# Fitting a minibinder to an HNH endonuclease

The surface our binder covers, on an HNH endonuclease family protein from Gammaproteobacteria, is built from helices and the loops beside them. Leucines, methionines and aromatic rings make much of it greasy, with charged side chains and exposed backbone scattered among them. The binder is a 78-residue, three-helix miniprotein.

Target sequence: MEHIFPQTPDDPYWCERFGHLNEQERRYLTHSLGNLLPLSRSKNSALQNDSFPQKVNNGTGVGYYNGSVSENEVAQNTDWTPNKILERGLELLRFMEHRWNIPLGDSEFKIRLLHADKFELKSN

Starting binder: SPDDAAEVAIQLLEEMLEEAEENEGPEDSEEQRRFIRLLIRILRALERDDADDEDDEEVEEILQYLYMLIIMQWEESR

Predicted complex (target, then binder):
């Protein structure tokens, strides 16, 4: 399982976008539904903790741009931020709501399921 | 209120689970029932005010398993 925002976010790209959050908040986002992406072991090993643009296309023909449908959909984003993680998480929850007619209700329950009530997300 | 809405949602999910167990369905009926059971556990845990660190860790493990189930359904649909 790929963590798009990585568990070890050493690249300045990640610090710039997630560095305003505390350690617990970053941990919630790393393991959040919208940050999870199935990936082959070889591709996961190749992408490691790279920046999001490098994960999309590392310049050698490896990246989300030429993977599964889900990888290609994630690759359409130009940036990866806390708000993007929440947005994709909500999309996947809405999918499940329709897939099995599950009454998840208003966005507050979906936000709780994503731990998004534990921290403030800025709208940008 | 969000707490009232959560209790109504849990009650509806329990009714859905009861109906699904009575019906002979397609192969994904068992996956749906498992998902609903886990969702009920998570929603009830999220309503508790007195959770400790061990309870939070258990809820997080169940939630990560729920996320994996969602991802698998999503990938299959794509």
């Amino acid at each position: 399982m790929e963590h798009i925002f990585p568990q070890t976010p050493d690249d300045p790209y990640w610090c710039e976008r997630f560095g305003h959050l505390n350690e617990q908040e970053r941990r919630y986002l790393t393991h959040s539904l919208g940050n999870l992406l199935p990936l082959s072991r070889s591709k996961n090993s190749a992408l490691q903790n790279d920046s999001f643009p490098q994960k999309v296309n590392n310049g050698t023909g490896v990246g989300y741009y030429n993977g599964s449908v889900s990888e290609n959909e994630v690759a359409q984003n130009t940036d990866w931020t806390p708000n993007k993680i929440l947005e994709r998480g909500l999309e996947l929850l809405r999918f499940m709501e329709h897939r099995w007619n599950i009454p998840l209700g208003d966005s507050e329950f979906k936000i709780r399921l994503l731990h998004a009530d534990k921290f403030e997300l800025k709208s940008n | 209120s969000p707490d009232d809405a959560a209790e109504v949602a849990i009650q509806l999910l329990e009714e859905m689970l009861e109906e699904a167990e009575e019906n002979e369905g397609p192969e994904d009926s068992e996956e749906q029932r498992r998902f609903i059971r886990l969702l009920i556990r998570i929603l009830r845990a999220l309503e508790r005010d007195d959770a400790d660190d061990e309870d939070d860790e258990e809820v997080e493990e169940i939630l990560q398993y729920l996320y994996m189930l969602i991802i698998m359904q999503w990938e299959e649909s794509r």

All structures and binding effects here are computed and would need confirming by experiment. In each round, a script mutates the running best, initially the starting binder. Residues belong to the binder unless marked as the target's.

## Round 1: L39I/I70L/R78K

Problem: Where does L39I/I70L/R78K land relative to the running best?

Solution: On par in predicted binding, so it isn't adopted. I39 in helix 2 and L70 in helix 3 keep the old hydrophobic partners and add neighbors, while the terminal K78 preserves the salt bridge to target E73. Some packing comes and goes elsewhere, but similar chemistry seems to do a similar job.

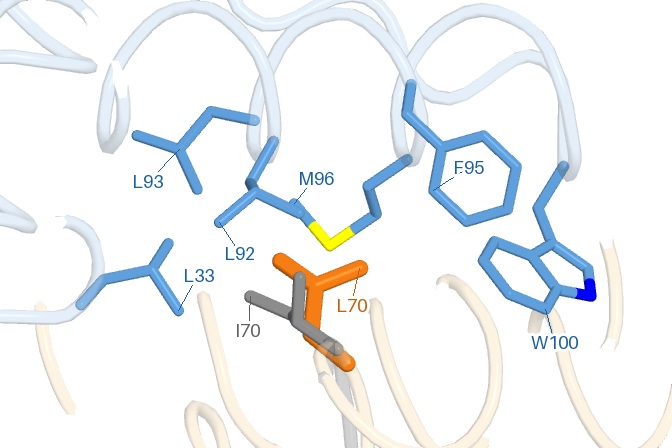
I70L beside target L33, L92, L93, F95, M96 and W100, with the old side chain gray, the new one orange and the target's residues blue. Dashes in these pictures mark polar contacts in a single prediction; the text follows the consensus of the predictions, so the two can differ.

## Round 2: E60R

Problem: Does E60R make the binder–target association less stable?

Solution: Yes, the modelled association weakens, and E60 stays. This helix 3 glutamate hydrogen-bonds to target H115. Arginine loses that bond and brings its positive charge near target R27, which probably repels it.

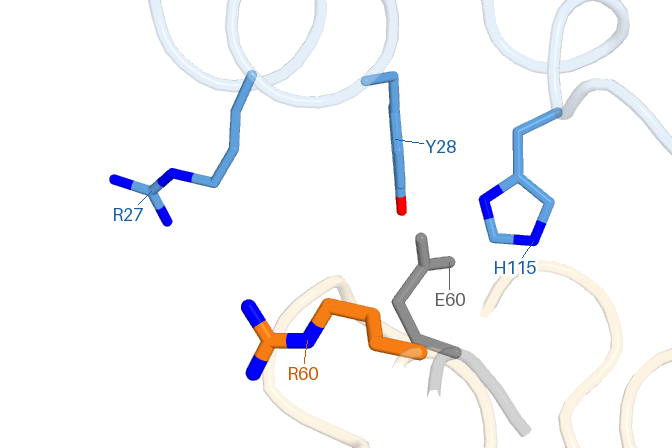
E60R with target R27, Y28 and H115.

## Round 3: I71F

Problem: How does I71F change affinity for the target?

Solution: It is predicted to lower it, so I71 remains. From helix 3, isoleucine nestles against target M1, L33, L36 and P38. Phenylalanine also reaches target L92, but Q64 loses its hydrogen bond to the backbone of target H31. The larger ring may nudge the helix out of place.

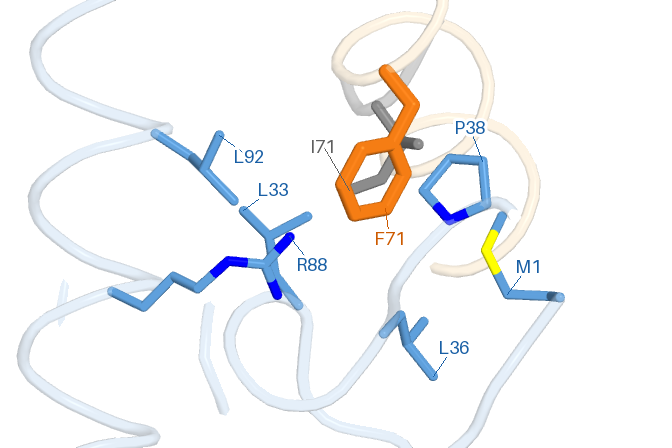
I71F among target M1, L33, L36, P38, R88 and L92.

## Round 4: A6M

Problem: In which direction does A6M shift affinity?

Solution: Neither; computed affinity is about the same, and A6 stays. In helix 1, alanine already touches target F109. Methionine extends the contact to target R112, apparently to little benefit.

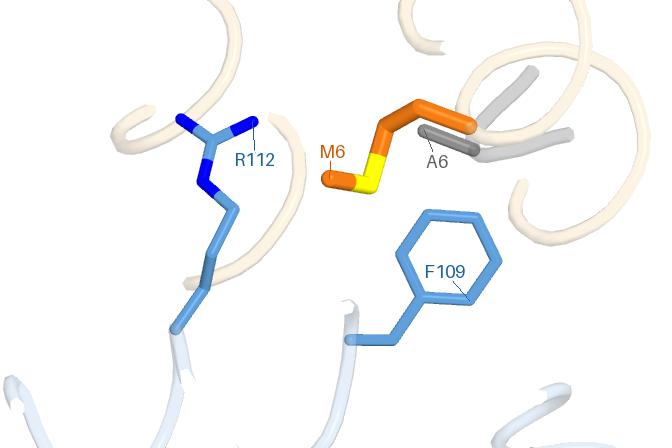
A6M with target F109 and R112.

## Round 5: I70A/Q73G/W74Q

Problem: Is binding preserved in I70A/Q73G/W74Q?

Solution: No, predicted binding falls sharply, and the variant is dropped. As these helix 3 side chains shrink, the binder shifts on the target. Position 70 leaves target L33, L92 and M96, and G73 has no lasting contact. W74 had hydrogen-bonded to target S70 and lain against target E91, L92 and F95, of which Q74 keeps only F95. Lost hydrophobic bulk is a plausible cause, though this round can't apportion blame.

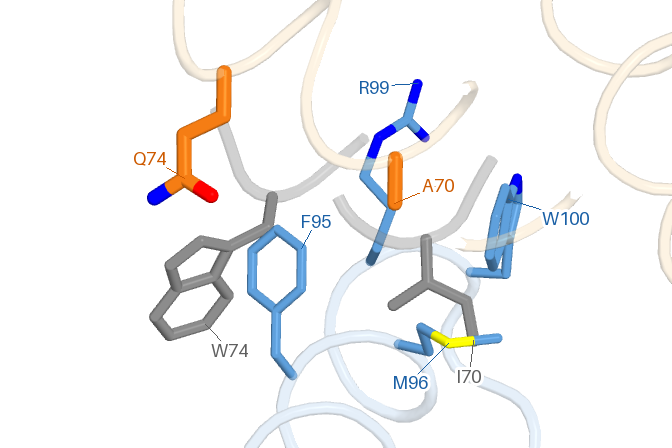
I70A and W74Q near target F95, M96, R99 and W100, with the old binder superimposed on the new pose.

## Round 6: M16F

Problem: Where does M16F land against the running best?

Solution: Level with it, by prediction, so M16 remains. This helix 1 position keeps touching target P103 and exchanges target I102 for N101, while I36 picks up target I102. It looks like an even trade.

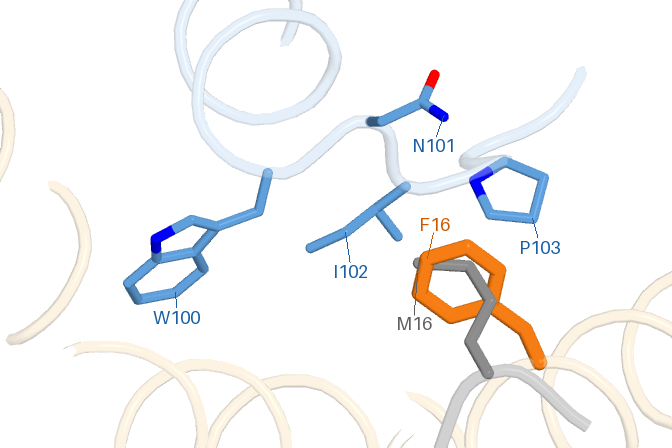
M16F beside target W100, N101, I102 and P103.

## Round 7: Q73G

Problem: Does Q73G alone destabilize the association?

Solution: No, the complex is predicted to be more stable, and this becomes the running best. Glutamine had rested on target F95, M96 and W100 and hydrogen-bonded to target R99. Glycine only grazes the aromatic rings, and a little packing is lost elsewhere.

In helix 2, however, E31 gains a salt bridge to target R99 and a hydrogen bond to target W100, and Q32 gains one to the backbone of target N101. Removing the side chain may let helix 2 settle more favorably.

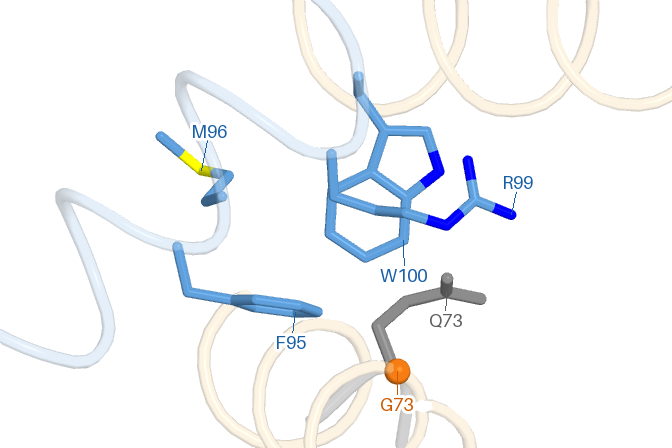
Q73G with target F95, M96, R99 and W100.

## Round 8: Q32K/W74I/R78Q

Problem: What does Q32K/W74I/R78Q do to affinity?

Solution: Predicted affinity drops steeply, and the set is discarded. Previously, Q32 bonded to the backbone of target W100 and N101, W74 to target S70, and R78 paired with target E73. The variant can't be placed reliably on the target, so contacts can't reveal which change matters.

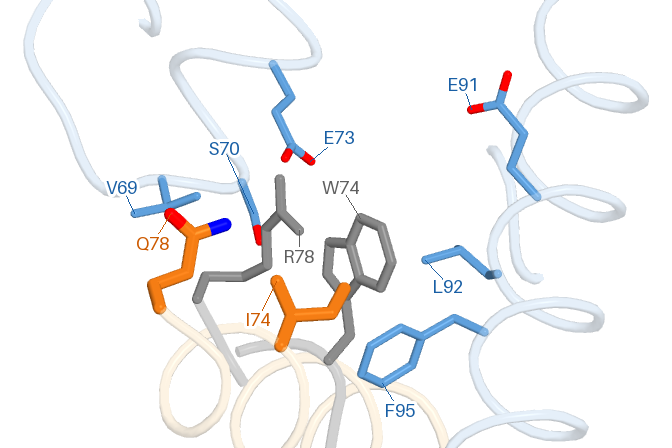
W74I and R78Q with target V69, S70, E73, E91, L92 and F95.

## Round 9: E31Q/W74M/R78Q

Problem: Which way does E31Q/W74M/R78Q move affinity?

Solution: Far downward in the prediction, so none of it is kept. The neutral glutamines give up salt bridges to target R99 and E73. Of tryptophan's partners, M74 retains only target F95. Lost charge pairing and lost packing could both contribute.

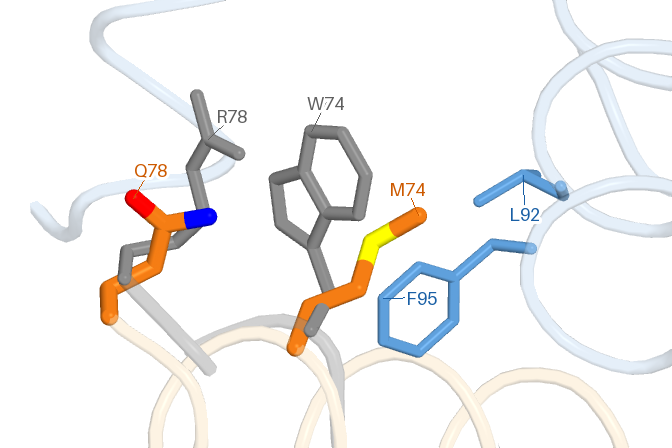
W74M and R78Q with target L92 and F95, the old binder overlaid on the new pose.

## Round 10: Q32K

Problem: Does binding survive Q32K alone?

Solution: Yes, modelled binding is essentially preserved, though without a gain Q32 stays. Lysine loses the backbone hydrogen bond to target W100 but keeps the one to target N101, and lies along target W100 and I102. That points suspicion for round 8 toward W74I or R78Q.

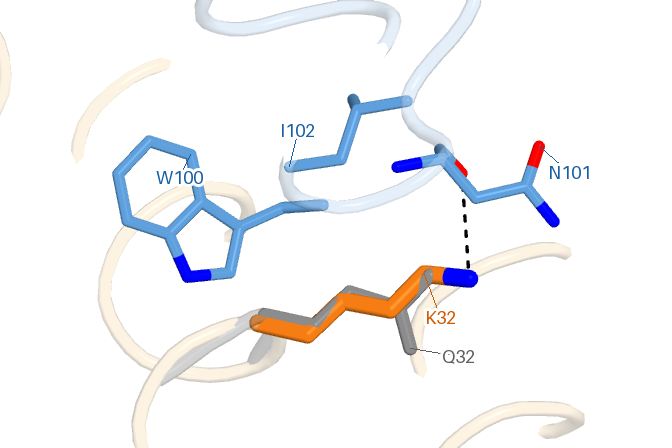
Q32K beside target W100, N101 and I102.

## Round 11: A9L/I36L/A45L

Problem: Where does A9L/I36L/A45L stand relative to the running best?

Solution: Above it in predicted binding, so these mutations join Q73G in the running best. In helix 1, L9 keeps alanine's contact with target F109 and also reaches target L104. In helix 2, L36 touches target I102 as isoleucine did, and position 45 still has no regular partner on the target. Fuller hydrophobic packing by L9 is a reasonable guess, but no variant tests it alone.

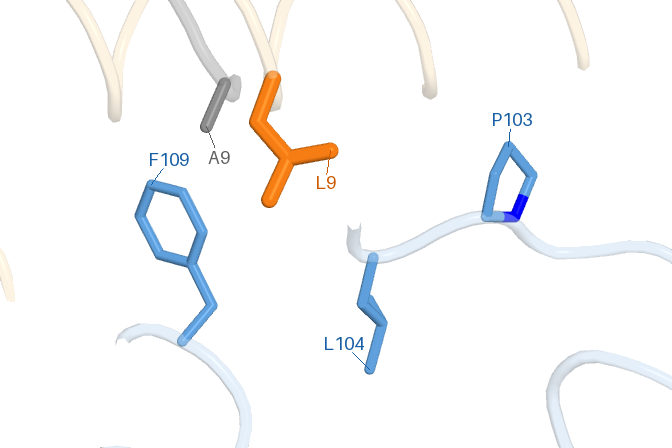
A9L with target P103, L104 and F109.

## Round 12: Q32Y

Problem: Does Q32Y make the complex less stable?

Solution: Yes, computed stability falls, and Q32 is retained. Tyrosine leans on target W100 and I102 but makes none of glutamine's backbone hydrogen bonds, and L9 loses target L104. Since the tolerated lysine still bonded to target N101, a hydrogen bond to this stretch of backbone appears more useful than a ring.

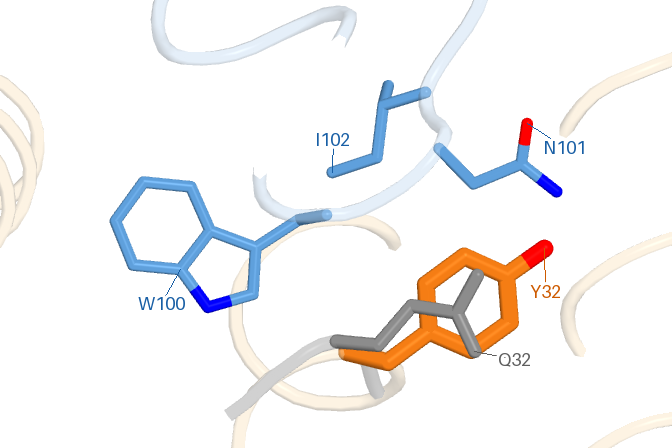
Q32Y beside target W100, N101 and I102.

## Round 13: W74I

Problem: How does W74I alone change affinity?

Solution: It greatly lowers predicted affinity, so W74 stays. No dependable bound arrangement emerges. Isoleucine is hydrophobic too, but it presumably can't span target E91, L92 and F95 as the broad indole does, and it lacks a side-chain donor for target S70. This mutation could account for round 8 by itself.

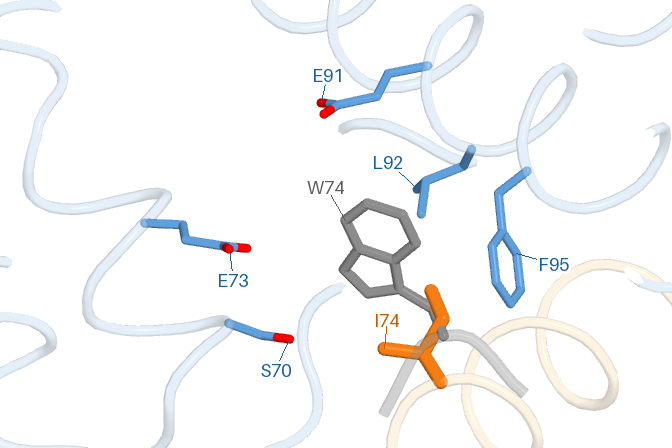
W74I overlaid on the earlier design's pose, with target S70, E73, E91, L92 and F95.

## Round 14: D56F

Problem: In which direction does D56F push affinity?

Solution: Neither; affinity is expected to be about unchanged, and D56 remains. Neither aspartate nor phenylalanine at this helix 3 position consistently meets the target, which likely explains why so drastic a swap matters so little.

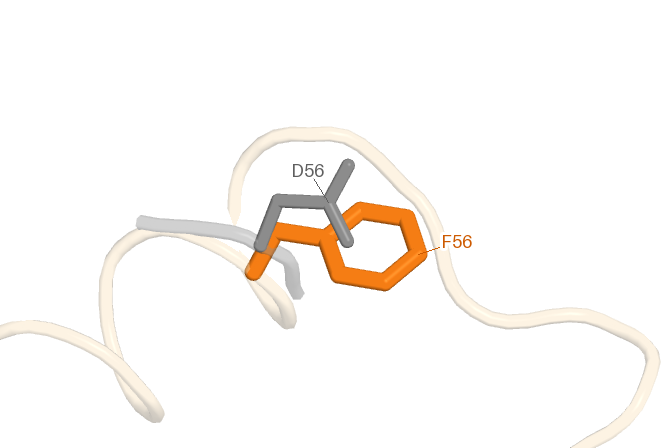
D56F, with no target residue near enough to draw.

## Round 15: D56F/E60R/W74I

Problem: Is binding preserved in D56F/E60R/W74I?

Solution: No, it is predicted to be much weaker, and the variant is set aside. Its placement is too uncertain to read contacts from. The single mutations suggest that W74I suffices, with E60R perhaps adding harm and D56F offering no rescue.

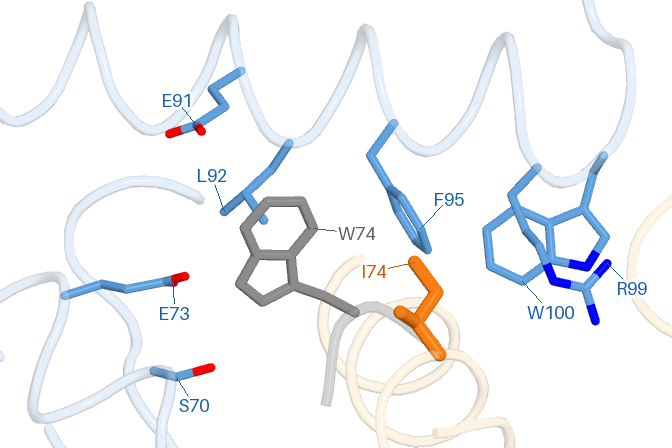
W74I on the earlier design's pose, with target S70, E73, E91, L92, F95, R99 and W100.

## Round 16: I42V/E47K/L63K

Problem: Where does I42V/E47K/L63K land relative to the running best?

Solution: Far below it in predicted binding, so it is rejected. In helix 2, V42 loses a faint touch on target L113, and K47 forfeits glutamate's salt bridge to target R112. In helix 3, L63 had sat against target L113 and H115, whereas lysine merely brushes target H31. The lysines are the likelier culprits, though neither is tested separately.

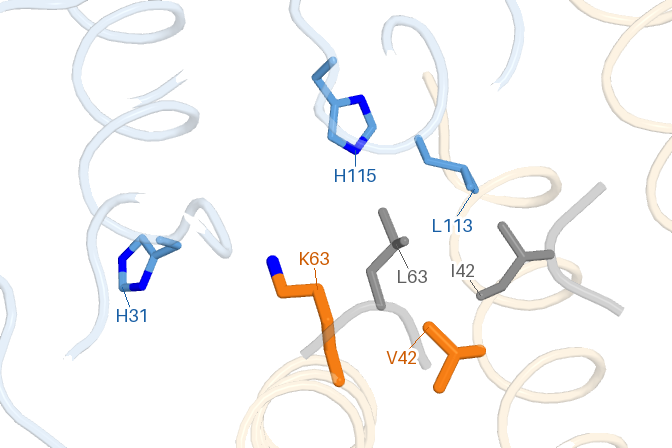
L63K and I42V with target H31, L113 and H115.

## The final design: A9L/I36L/A45L/Q73G

The overall best comes from round 11. It is predicted to bind far better than the start, with a confidently modelled interface.

Final binder: SPDDAAEVLIQLLEEMLEEAEENEGPEDSEEQRRFLRLLIRILRLLERDDADDEDDEEVEEILQYLYMLIIMGWEESR

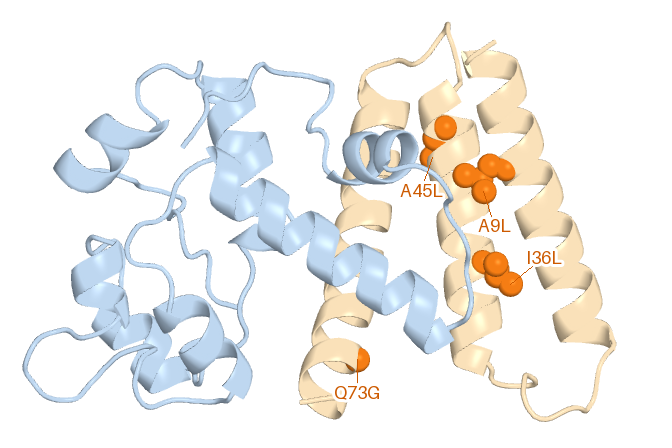
The final complex, with the target pale blue, the binder pale orange and the A9L/I36L/A45L/Q73G changes as orange spheres.

## What this target wants

The predictions favor a closely fitted helix 3. Its clearest requirement is W74, a broad ring that also hydrogen-bonds to target S70; every variant replacing it fares far worse. L63, Y67, I70 and I71 continue the hydrophobic face, with isoleucine preferred over phenylalanine at 71 and glycine over glutamine at 73. On the other helices, L9, F35, L36 and L39 cover greasy surface around target I102 and F109.

Among polar contacts, the predictions favor glutamate at 60 for target H115 and a flexible hydrogen-bond donor at 32 for the target backbone. The salt bridges from E31, E47 and R78 to target R99, R112 and E73, respectively, look worth keeping, although those residues are only mutated in groups.

They argue against arginine at 60, tyrosine at 32 and, less certainly, lysine at 47 or 63. Extra bulk at 6, 16 or 56 brings no predicted gain.